Designing a minibinder against a mycobacterial polyketide cyclase

The binder covers a largely hydrophobic surface of a Mycobacterium polyketide cyclase, formed by a helix, the loop leading into it, and neighbouring strands and loops. Every structure and outcome described here comes from computation, with no binding measured.

Target sequence: MRPASAAAQARTGATPDTVYALLCDASSWPTWIDVDSVNLEAEGRDGGESVGAVRVFRFRRLGLKFTTRERIVELAPSRRFGYELVSGLPLPDYRAVVDLAPSAEGGTVINWSGSWLPKPGTGFLTELAIARLYRQFSQGLARKAAGL

Starting binder, 89 residues: MIIDFDELLRFLDFIAKEYEEDGKDPDVIDKILDLFFFILRVYNNNKEKNTIDFDEFLKKGGKKDEEYFKFFKELLKKFDDKDFDEFEQ

Predicted starting complex, target first:
Amino acid sequence: MRPASAAAQARTGATPDTVYALLCDASSWPTWIDVDSVNLEAEGRDGGESVGAVRVFRFRRLGLKFTTRERIVELAPSRRFGYELVSGLPLPDYRAVVDLAPSAEGGTVINWSGSWLPKPGTGFLTELAIARLYRQFSQGLARKAAGL
Amino acid sequence: MIIDFDELLRFLDFIAKEYEEDGKDPDVIDKILDLFFFILRVYNNNKEKNTIDFDEFLKKGGKKDEEYFKFFKELLKKFDDKDFDEFEQ
């Protein structure tokens, strides 16, 4: 079975430190993506939102409520935020990474990417859906960071 | 109309691919993705049963989304015909 994948890129004038701080602040996420809430359900190994932490995302599409859980699996300060899906969507082995690189003109290049093992015959649909979400996420993060 | 979830998801995959490659109707892609999320919600809540009564499913949608549900009903009519080649018109 071939893994599916998606990626999106956005640019911001904000520093990698500023962008990274937003990624690591679950309560900030509703201010830059279209979700109702993001709450810490379980603390990570070093407390708070460290590696191992589990976040609960609650959002709506066309009036229906969705709940997903994601676990933080990799943190490299100001360079990388990595997570995996725990529950809430049928995307087996879903793993994603937000990579932050300083740009030559100052600011940050945000690379949001991920991979998963889709149900047979649904790869294109899931790639399209996730790529659109990553575009929205990366653009929202870039915009929010710039306004700080 | 009683619909197999796996068949419906494969149908949506096919339709999304056709519309994306055509490039003519970007709003259709958004509607297909909205329907995909609706189906995922139902699928996750009814994992013991791999089917759904889609008429009841569509009735739960709000008035504000009537245009989306009109589109969904049209797509489901084509799916009920079980002729995927008709979607290439």
């Amino acid at each position: 079975m071939r893994p599916a994948s998606a990626a999106a890129q956005a640019r911001t004038g904000a520093t990698p430190d500023t962008v990274y701080a937003l990624l690591c602040d679950a309560s900030s996420w509703p201010t830059w993506i279209d979700v109702d809430s993001v709450n810490l359900e379980a603390e990570g190994r070093d407390g708070g939102e460290s590696v191992g932490a589990v976040r609960v995302f609650r959002f709506r599409r066309l009036g229906l409520k969705f709940t997903t859980r994601e676990r933080i699996v990799e943190l490299a300060p100001s360079r990388r935020f990595g997570y995996e899906l725990v529950s809430g969507l049928p995307l087996p082995d879903y793993r994603a990474v937000v990579d932050l690189a300083p740009s030559a003109e100052g600011g940050t290049v945000i690379n949001w990417s991920g991979s998963w093992l889709p149900k047979p015959g649904t790869g294109f649909l899931t790639e399209l859906a996730i790529a659109r979400l990553y575009r929205q996420f990366s653009q929202g993060l870039a915009r929010k960071a710039a306004g700080l | 109309m009683i619909i197999d979830f796996d068949e419906l998801l494969r149908f949506l995959d096919f339709i999304a691919k056709e519309y994306e490659e055509d490039g003519k109707d970007p709003d259709v892609i958004d509607k297909i993705l909205d329907l995909f999320f609706f189906i995922l919600r139902v699928y996750n809540n009814n994992k013991e049963k791999n089917t759904i009564d889609f008429d009841e499913f569509l009735k739960k949608g709000g008035k504000k989304d009537e245009e989306y549900f009109k589109f969904f009903k049209e797509l489901l009519k084509k799916f009920d015909d079980k002729d995927f080649d008709e979607f290439e018109q």

The binder's first helix lies against the target's K119 to L125. Its second helix runs from the target's helical L125, A129 and R132 across to L62, F66 and P90. Edits always refer to binder residues, and each trial starts from, and is compared with, the best design so far.

Trial 1 makes N44G in the second helix, where the asparagine only grazes target G88. Predicted affinity is essentially unchanged, and the edit is set aside. Glycine makes no lasting contact, suggesting that the asparagine contributes little here.

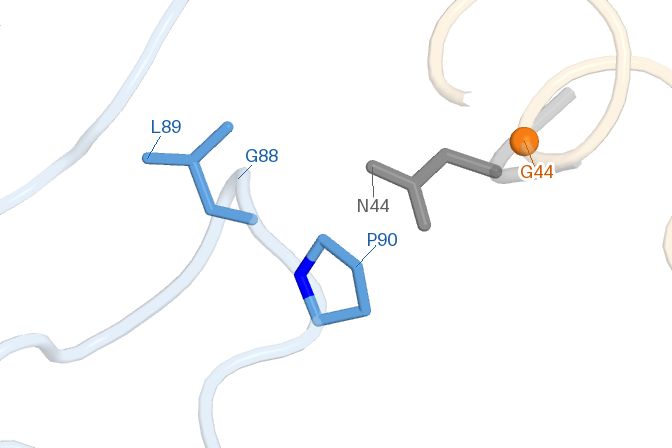
N44G near target G88, L89 and P90, with the old side chain gray, the new one orange and target residues blue. These views use one predicted model apiece and draw its polar contacts as dashes; the description keeps to bonds found in a majority of the models.

Trial 2 combines L9V and L33F. L9, in the first helix, brushes target K119, T122 and L125, while L33, in the second, rests on L128, A129 and R132. The variant comes out far behind in the prediction, with no reliable placement on the target. A rigid ring may fit poorly against the target helix, though the smaller valine could also be responsible.

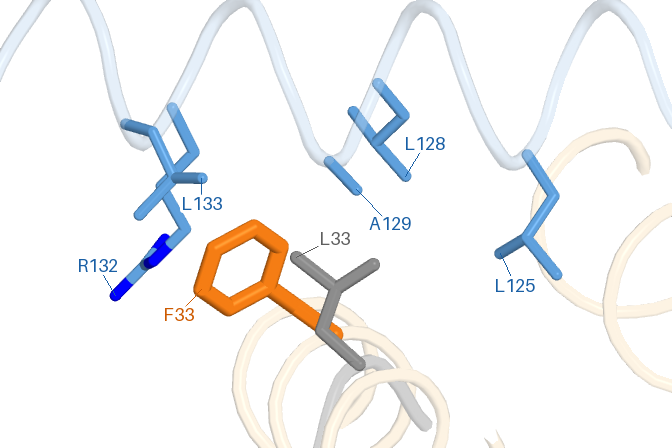
L33F beside target L125, L128, A129, R132 and L133.

Trial 3 pairs D13H with L40M. D13, in the first helix, hydrogen-bonds to the target backbone at G123, F124 and L125, and L40, in the second, lies on P90. The prediction is about level, so neither edit is kept. Histidine touches only F124, while methionine stays on P90. New contacts from binder F36 to target T122 and T126 may offset the lost hydrogen bonds.

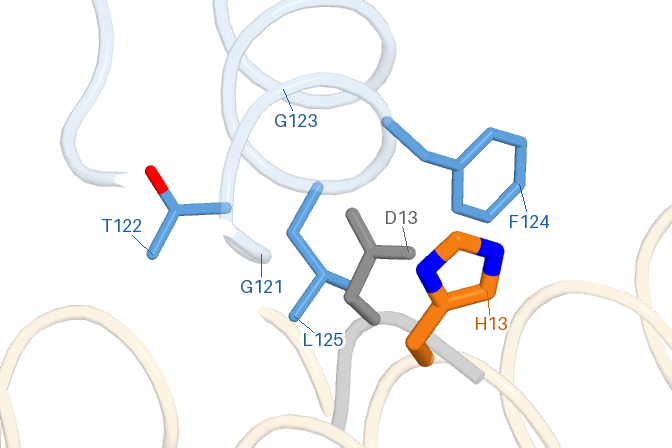
D13H beside target residues G121 to L125.

Trial 4 makes D13N and A16Y, changing that backbone-binding aspartate and a nearby alanine that touches target F124. Predicted affinity decreases sharply, and the binder finds no dependable position. Tyrosine may be too bulky for the space, but this pair cannot separate the two effects.

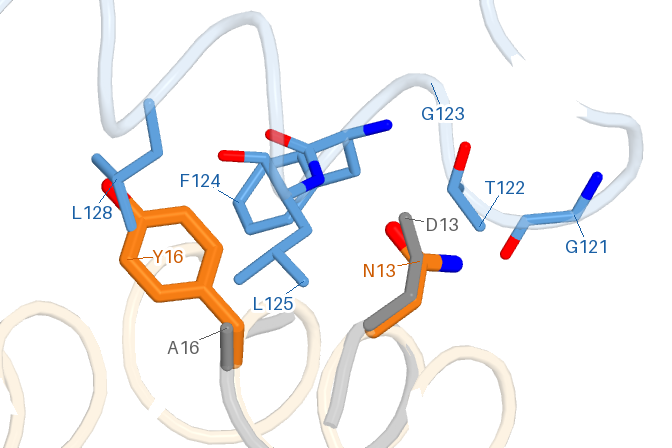
D13N and A16Y, overlaid on the earlier design's pose, with target G121 to L125 and L128.

Trial 5 introduces K17R in the first helix and F37A in the second. K17 leans on target F124, and F37 on R61 and F66. The variant ties, roughly, in the prediction and is not kept. Arginine still meets F124, alanine retains R61, and binder L40 now reaches F66. The phenylalanine apparently adds little that its neighbours cannot replace.

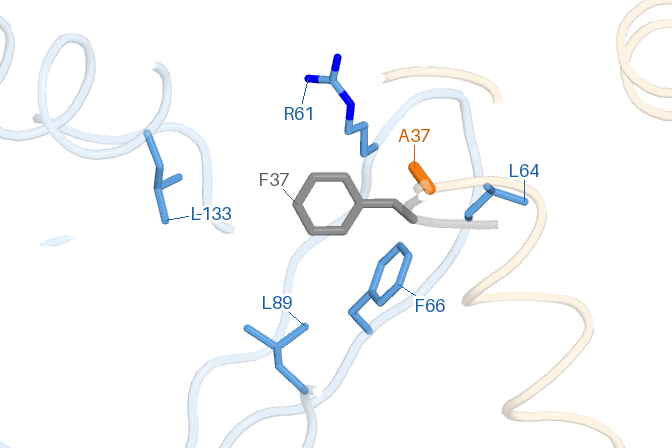
F37A among target R61, L64, F66, L89 and L133.

Trial 6 brings together L9K, E20K and F38V. L9 skims the start of the target helix, E20 in the same binder helix touches target F124, and F38 in the second helix covers L64. The design falls far behind in the prediction and has no credible bound arrangement. Added positive charge may be unwelcome on a surface bearing K119 and R132, but no edit can be singled out.

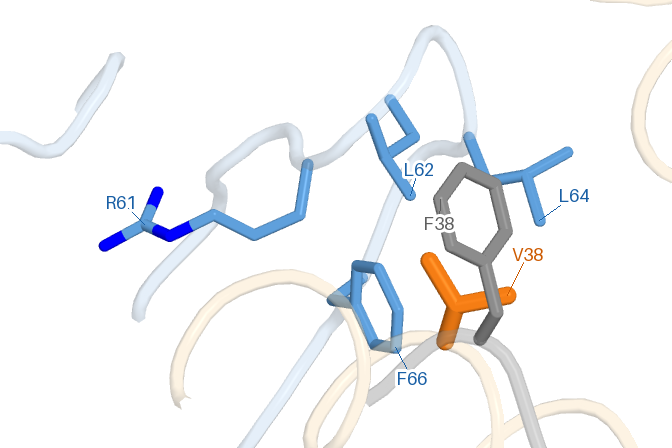
F38V near target R61, L62, L64 and F66.

Trial 7 makes L40M, R41L and N44G in the second helix. L40 contacts target P90, R41 lies along K65 and F66 and hydrogen-bonds to the K65 backbone, and N44 grazes G88. Predicted affinity increases, and this becomes the best design so far. Methionine keeps P90, glycine barely meets the loop, and L41 settles against target F59, F66 and L89. Leucine suits that nonpolar cluster better than a charged arginine would be expected to. Since the other edits appeared in neutral trials, R41L is the likeliest contributor, although it is not tested alone.

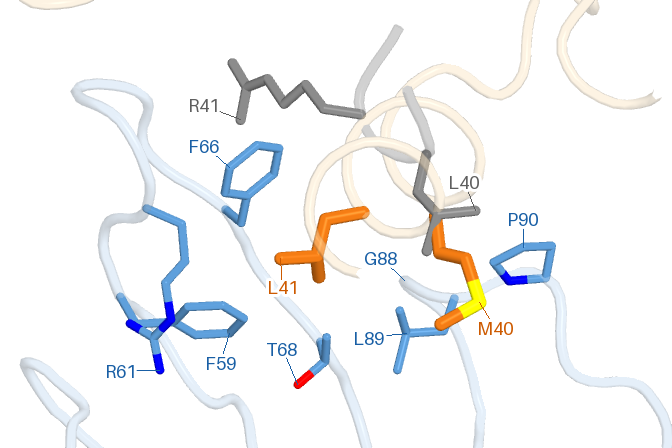
R41L and L40M with target F59, R61, F66, T68 and G88 to P90.

Trial 8 tests D34S, at a second-helix aspartate that now forms a salt bridge with target R132. It comes out behind in the prediction. Serine still hydrogen-bonds to R132 but cannot balance its charge, which probably explains the loss. Farther away, binder D13 and A16 also lose contacts with target F124.

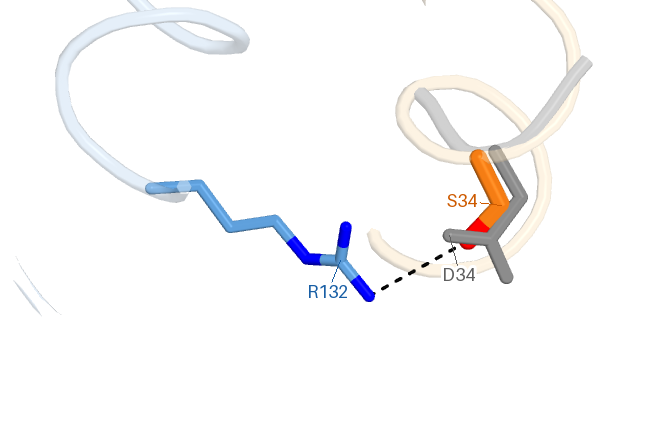
D34S facing target R132.

Trial 9 combines D13N and F37W. At this stage D13 bonds to the target backbone at F124 and L125, and F37 rests on L89. The pair comes out ahead in the prediction, and both edits are carried forward. Asparagine keeps those bonds and adds one to the G121 backbone, plausibly because its amide can donate as well as accept. Tryptophan spans target L89, A129, I130 and L133 and hydrogen-bonds to the A129 backbone, as its ring NH allows. Either edit, or both, may account for the gain.

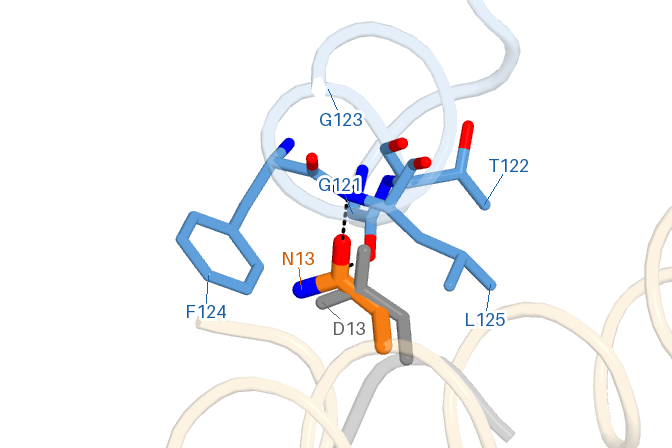
D13N alongside target G121 to L125.

Trial 10 makes A16Y by itself, replacing the alanine against target F124. Predicted affinity decreases. Tyrosine reaches F124, L125 and L128, but binder R10 loses target G121, and N13 no longer packs against G121 and T122. The ring seems to displace the first helix from the target loop, which could also have contributed to the result of trial 4.

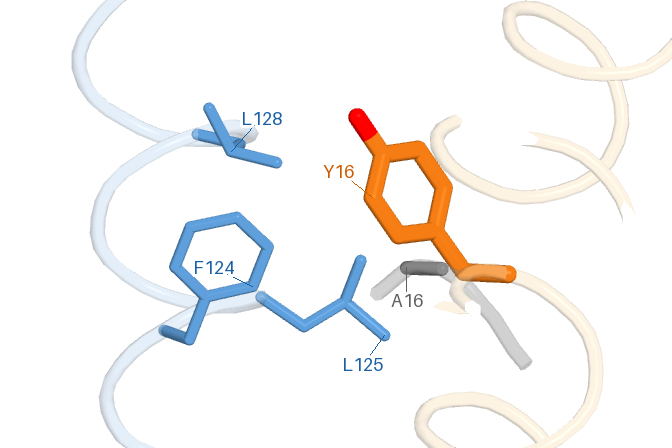
A16Y against target F124, L125 and L128.

In trial 11 the edit is F38T, at a phenylalanine now lying across target R61, L62, L64 and F66. Predicted affinity increases, and the edit joins the best design so far. Threonine retains L62 and F66 and hydrogen-bonds to R61, while binder A16 and L33 regain target L125. A small polar residue may suit this partly charged edge and let the helices sit more snugly.

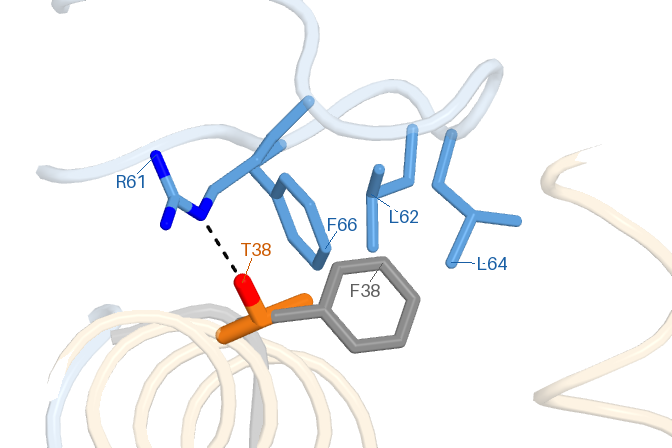
F38T with target R61, L62, L64 and F66.

Trial 12 makes L33A, V42K and D81K. L33 lies on target L125, L128, A129 and R132, V42 in the same helix touches F66, and D81 in the fourth helix has no regular contact. The variant lands far behind in the prediction. Alanine reaches only A129, K42 stays on F66, and K81 remains off the interface. Lost packing at position 33 is a plausible cause, with the added positive charge another.

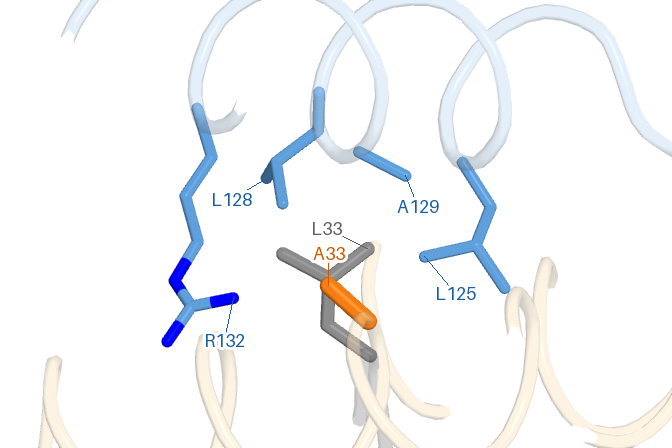
L33A opposite target L125, L128, A129 and R132.

Trial 13 introduces D6W, F36I and G44S. D6, in the first helix, forms a salt bridge with target K119. In the second, F36 covers T122, L125 and T126, and G44 lightly meets G88 to P90. Predicted affinity decreases steeply. Tryptophan lies on P90 and K119, isoleucine on L125 and A129, and serine bonds to the L89 backbone. These contacts apparently cannot replace the charge pair and the aromatic packing, though the individual effects are unresolved.

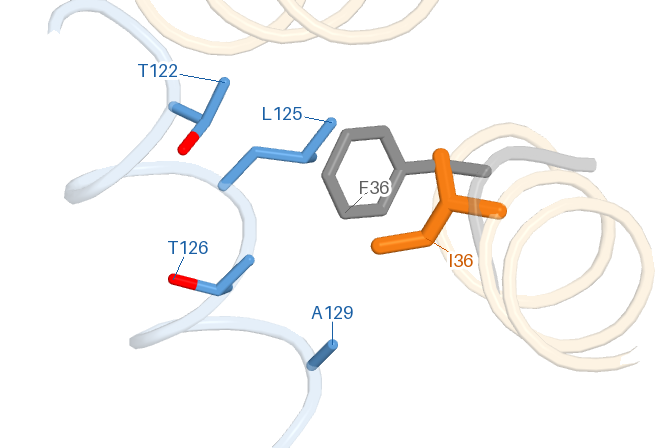
F36I near target T122, L125, T126 and A129.

Trial 14 makes D30N, G61A and Y68K. D30, in the second helix, now only skims target R132, G61 sits in a binder loop without a lasting contact, and Y68 in the fourth helix touches target L62. The variant comes out ahead in the prediction, and all three edits are kept. Alanine now meets L62, lysine barely reaches it, and asparagine stays marginal. The new methyl contact may help, but binder D34 and T38 lose their polar bonds to target R61, so the contacts do not clearly explain the gain.

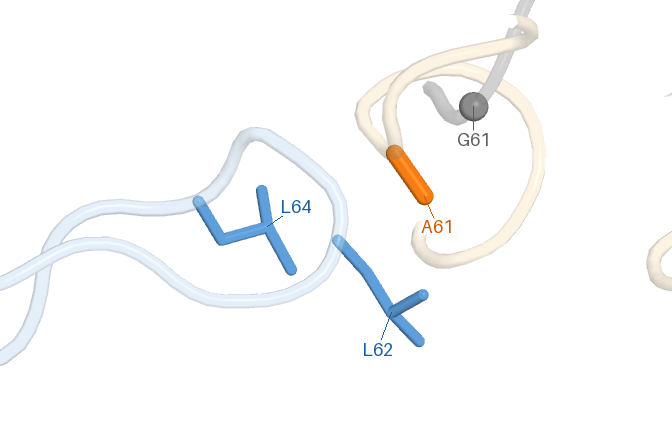
G61A beside target L62 and L64.

Trial 15 combines R10V, A16Y and W37L. R10, in the first helix, rests on target G121, A16 on F124 and L125, and W37 on L89, A129 and I130. A large decrease in predicted affinity follows. Valine hardly reaches the target loop, tyrosine shifts to L125 and L128, and leucine meets R61 and L133 instead of the tryptophan's partners. Binder N13 also loses its bond to target F124. A16Y is already unfavorable alone, and losing the tryptophan may compound it.

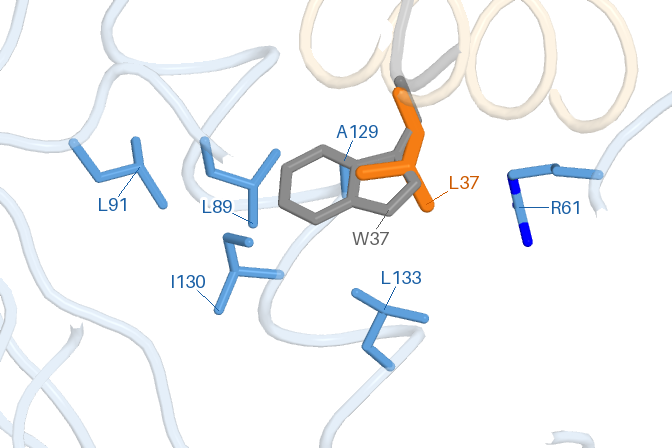
W37L among target R61, L89, L91, A129, I130 and L133.

Trial 16 makes A16K, L33M and D34P. A16 touches target F124 and L125, L33 spans L125 to R132, and D34 pairs with R132. The design comes out far behind in the prediction. Lysine retains only F124, methionine keeps L128 and A129, and proline scarcely meets R132. Proline removes the salt bridge and may distort the second helix, while lysine may crowd position 16, so the cause could be shared.

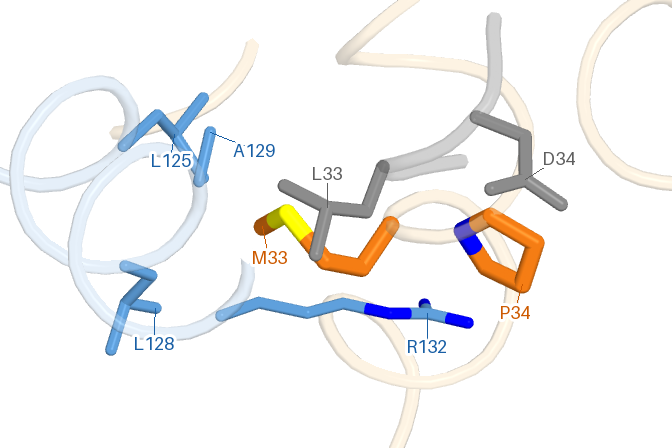
L33M and D34P with target L125, L128, A129 and R132.

The best design overall is that of trial 14, carrying D13N, D30N, F37W, F38T, L40M, R41L, N44G, G61A and Y68K. It comes out far ahead of the start in the prediction, with a confidently modelled interface.

Final binder: MIIDFDELLRFLNFIAKEYEEDGKDPDVINKILDLFWTIMLVYGNNKEKNTIDFDEFLKKAGKKDEEKFKFFKELLKKFDDKDFDEFEQ

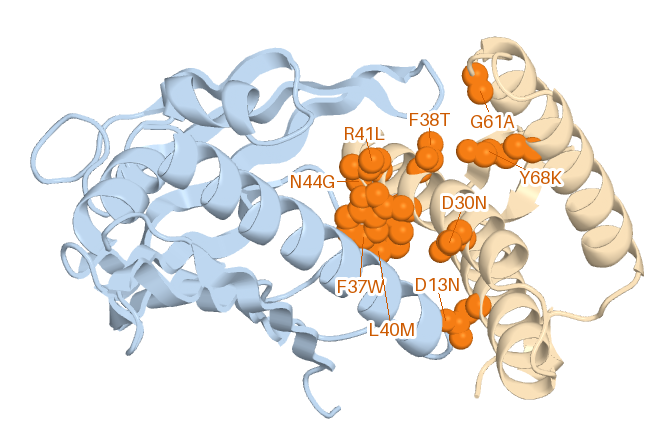
The whole final complex, with the target pale blue, the binder pale orange and side chains that differ from the start as orange spheres.

The predictions favor a hydrophobic second helix with polar anchors around it. Binder L33 covers the target helix, F36 lies on target T122, L125 and T126, and a large W37 bridges L89 to A129 and I130. Methionine or leucine at 40 covers target P90, and a nonpolar L41 meets F59, F66 and L89. At the edge, a small polar T38 fares better than phenylalanine.

On the first helix, the predictions favor a hydrogen-bonding residue such as N13 at the target backbone from G121 to L125, with a small alanine at 16. An acid at 34 is preferred opposite target R132, and the best design also retains D6 opposite K119. The clearest things to avoid are a bulky ring at 16 and loss of the charge at 34. Replacing L9, L33 or F36, or putting proline in the second helix, also accompanies large predicted losses, though only in combination with other edits.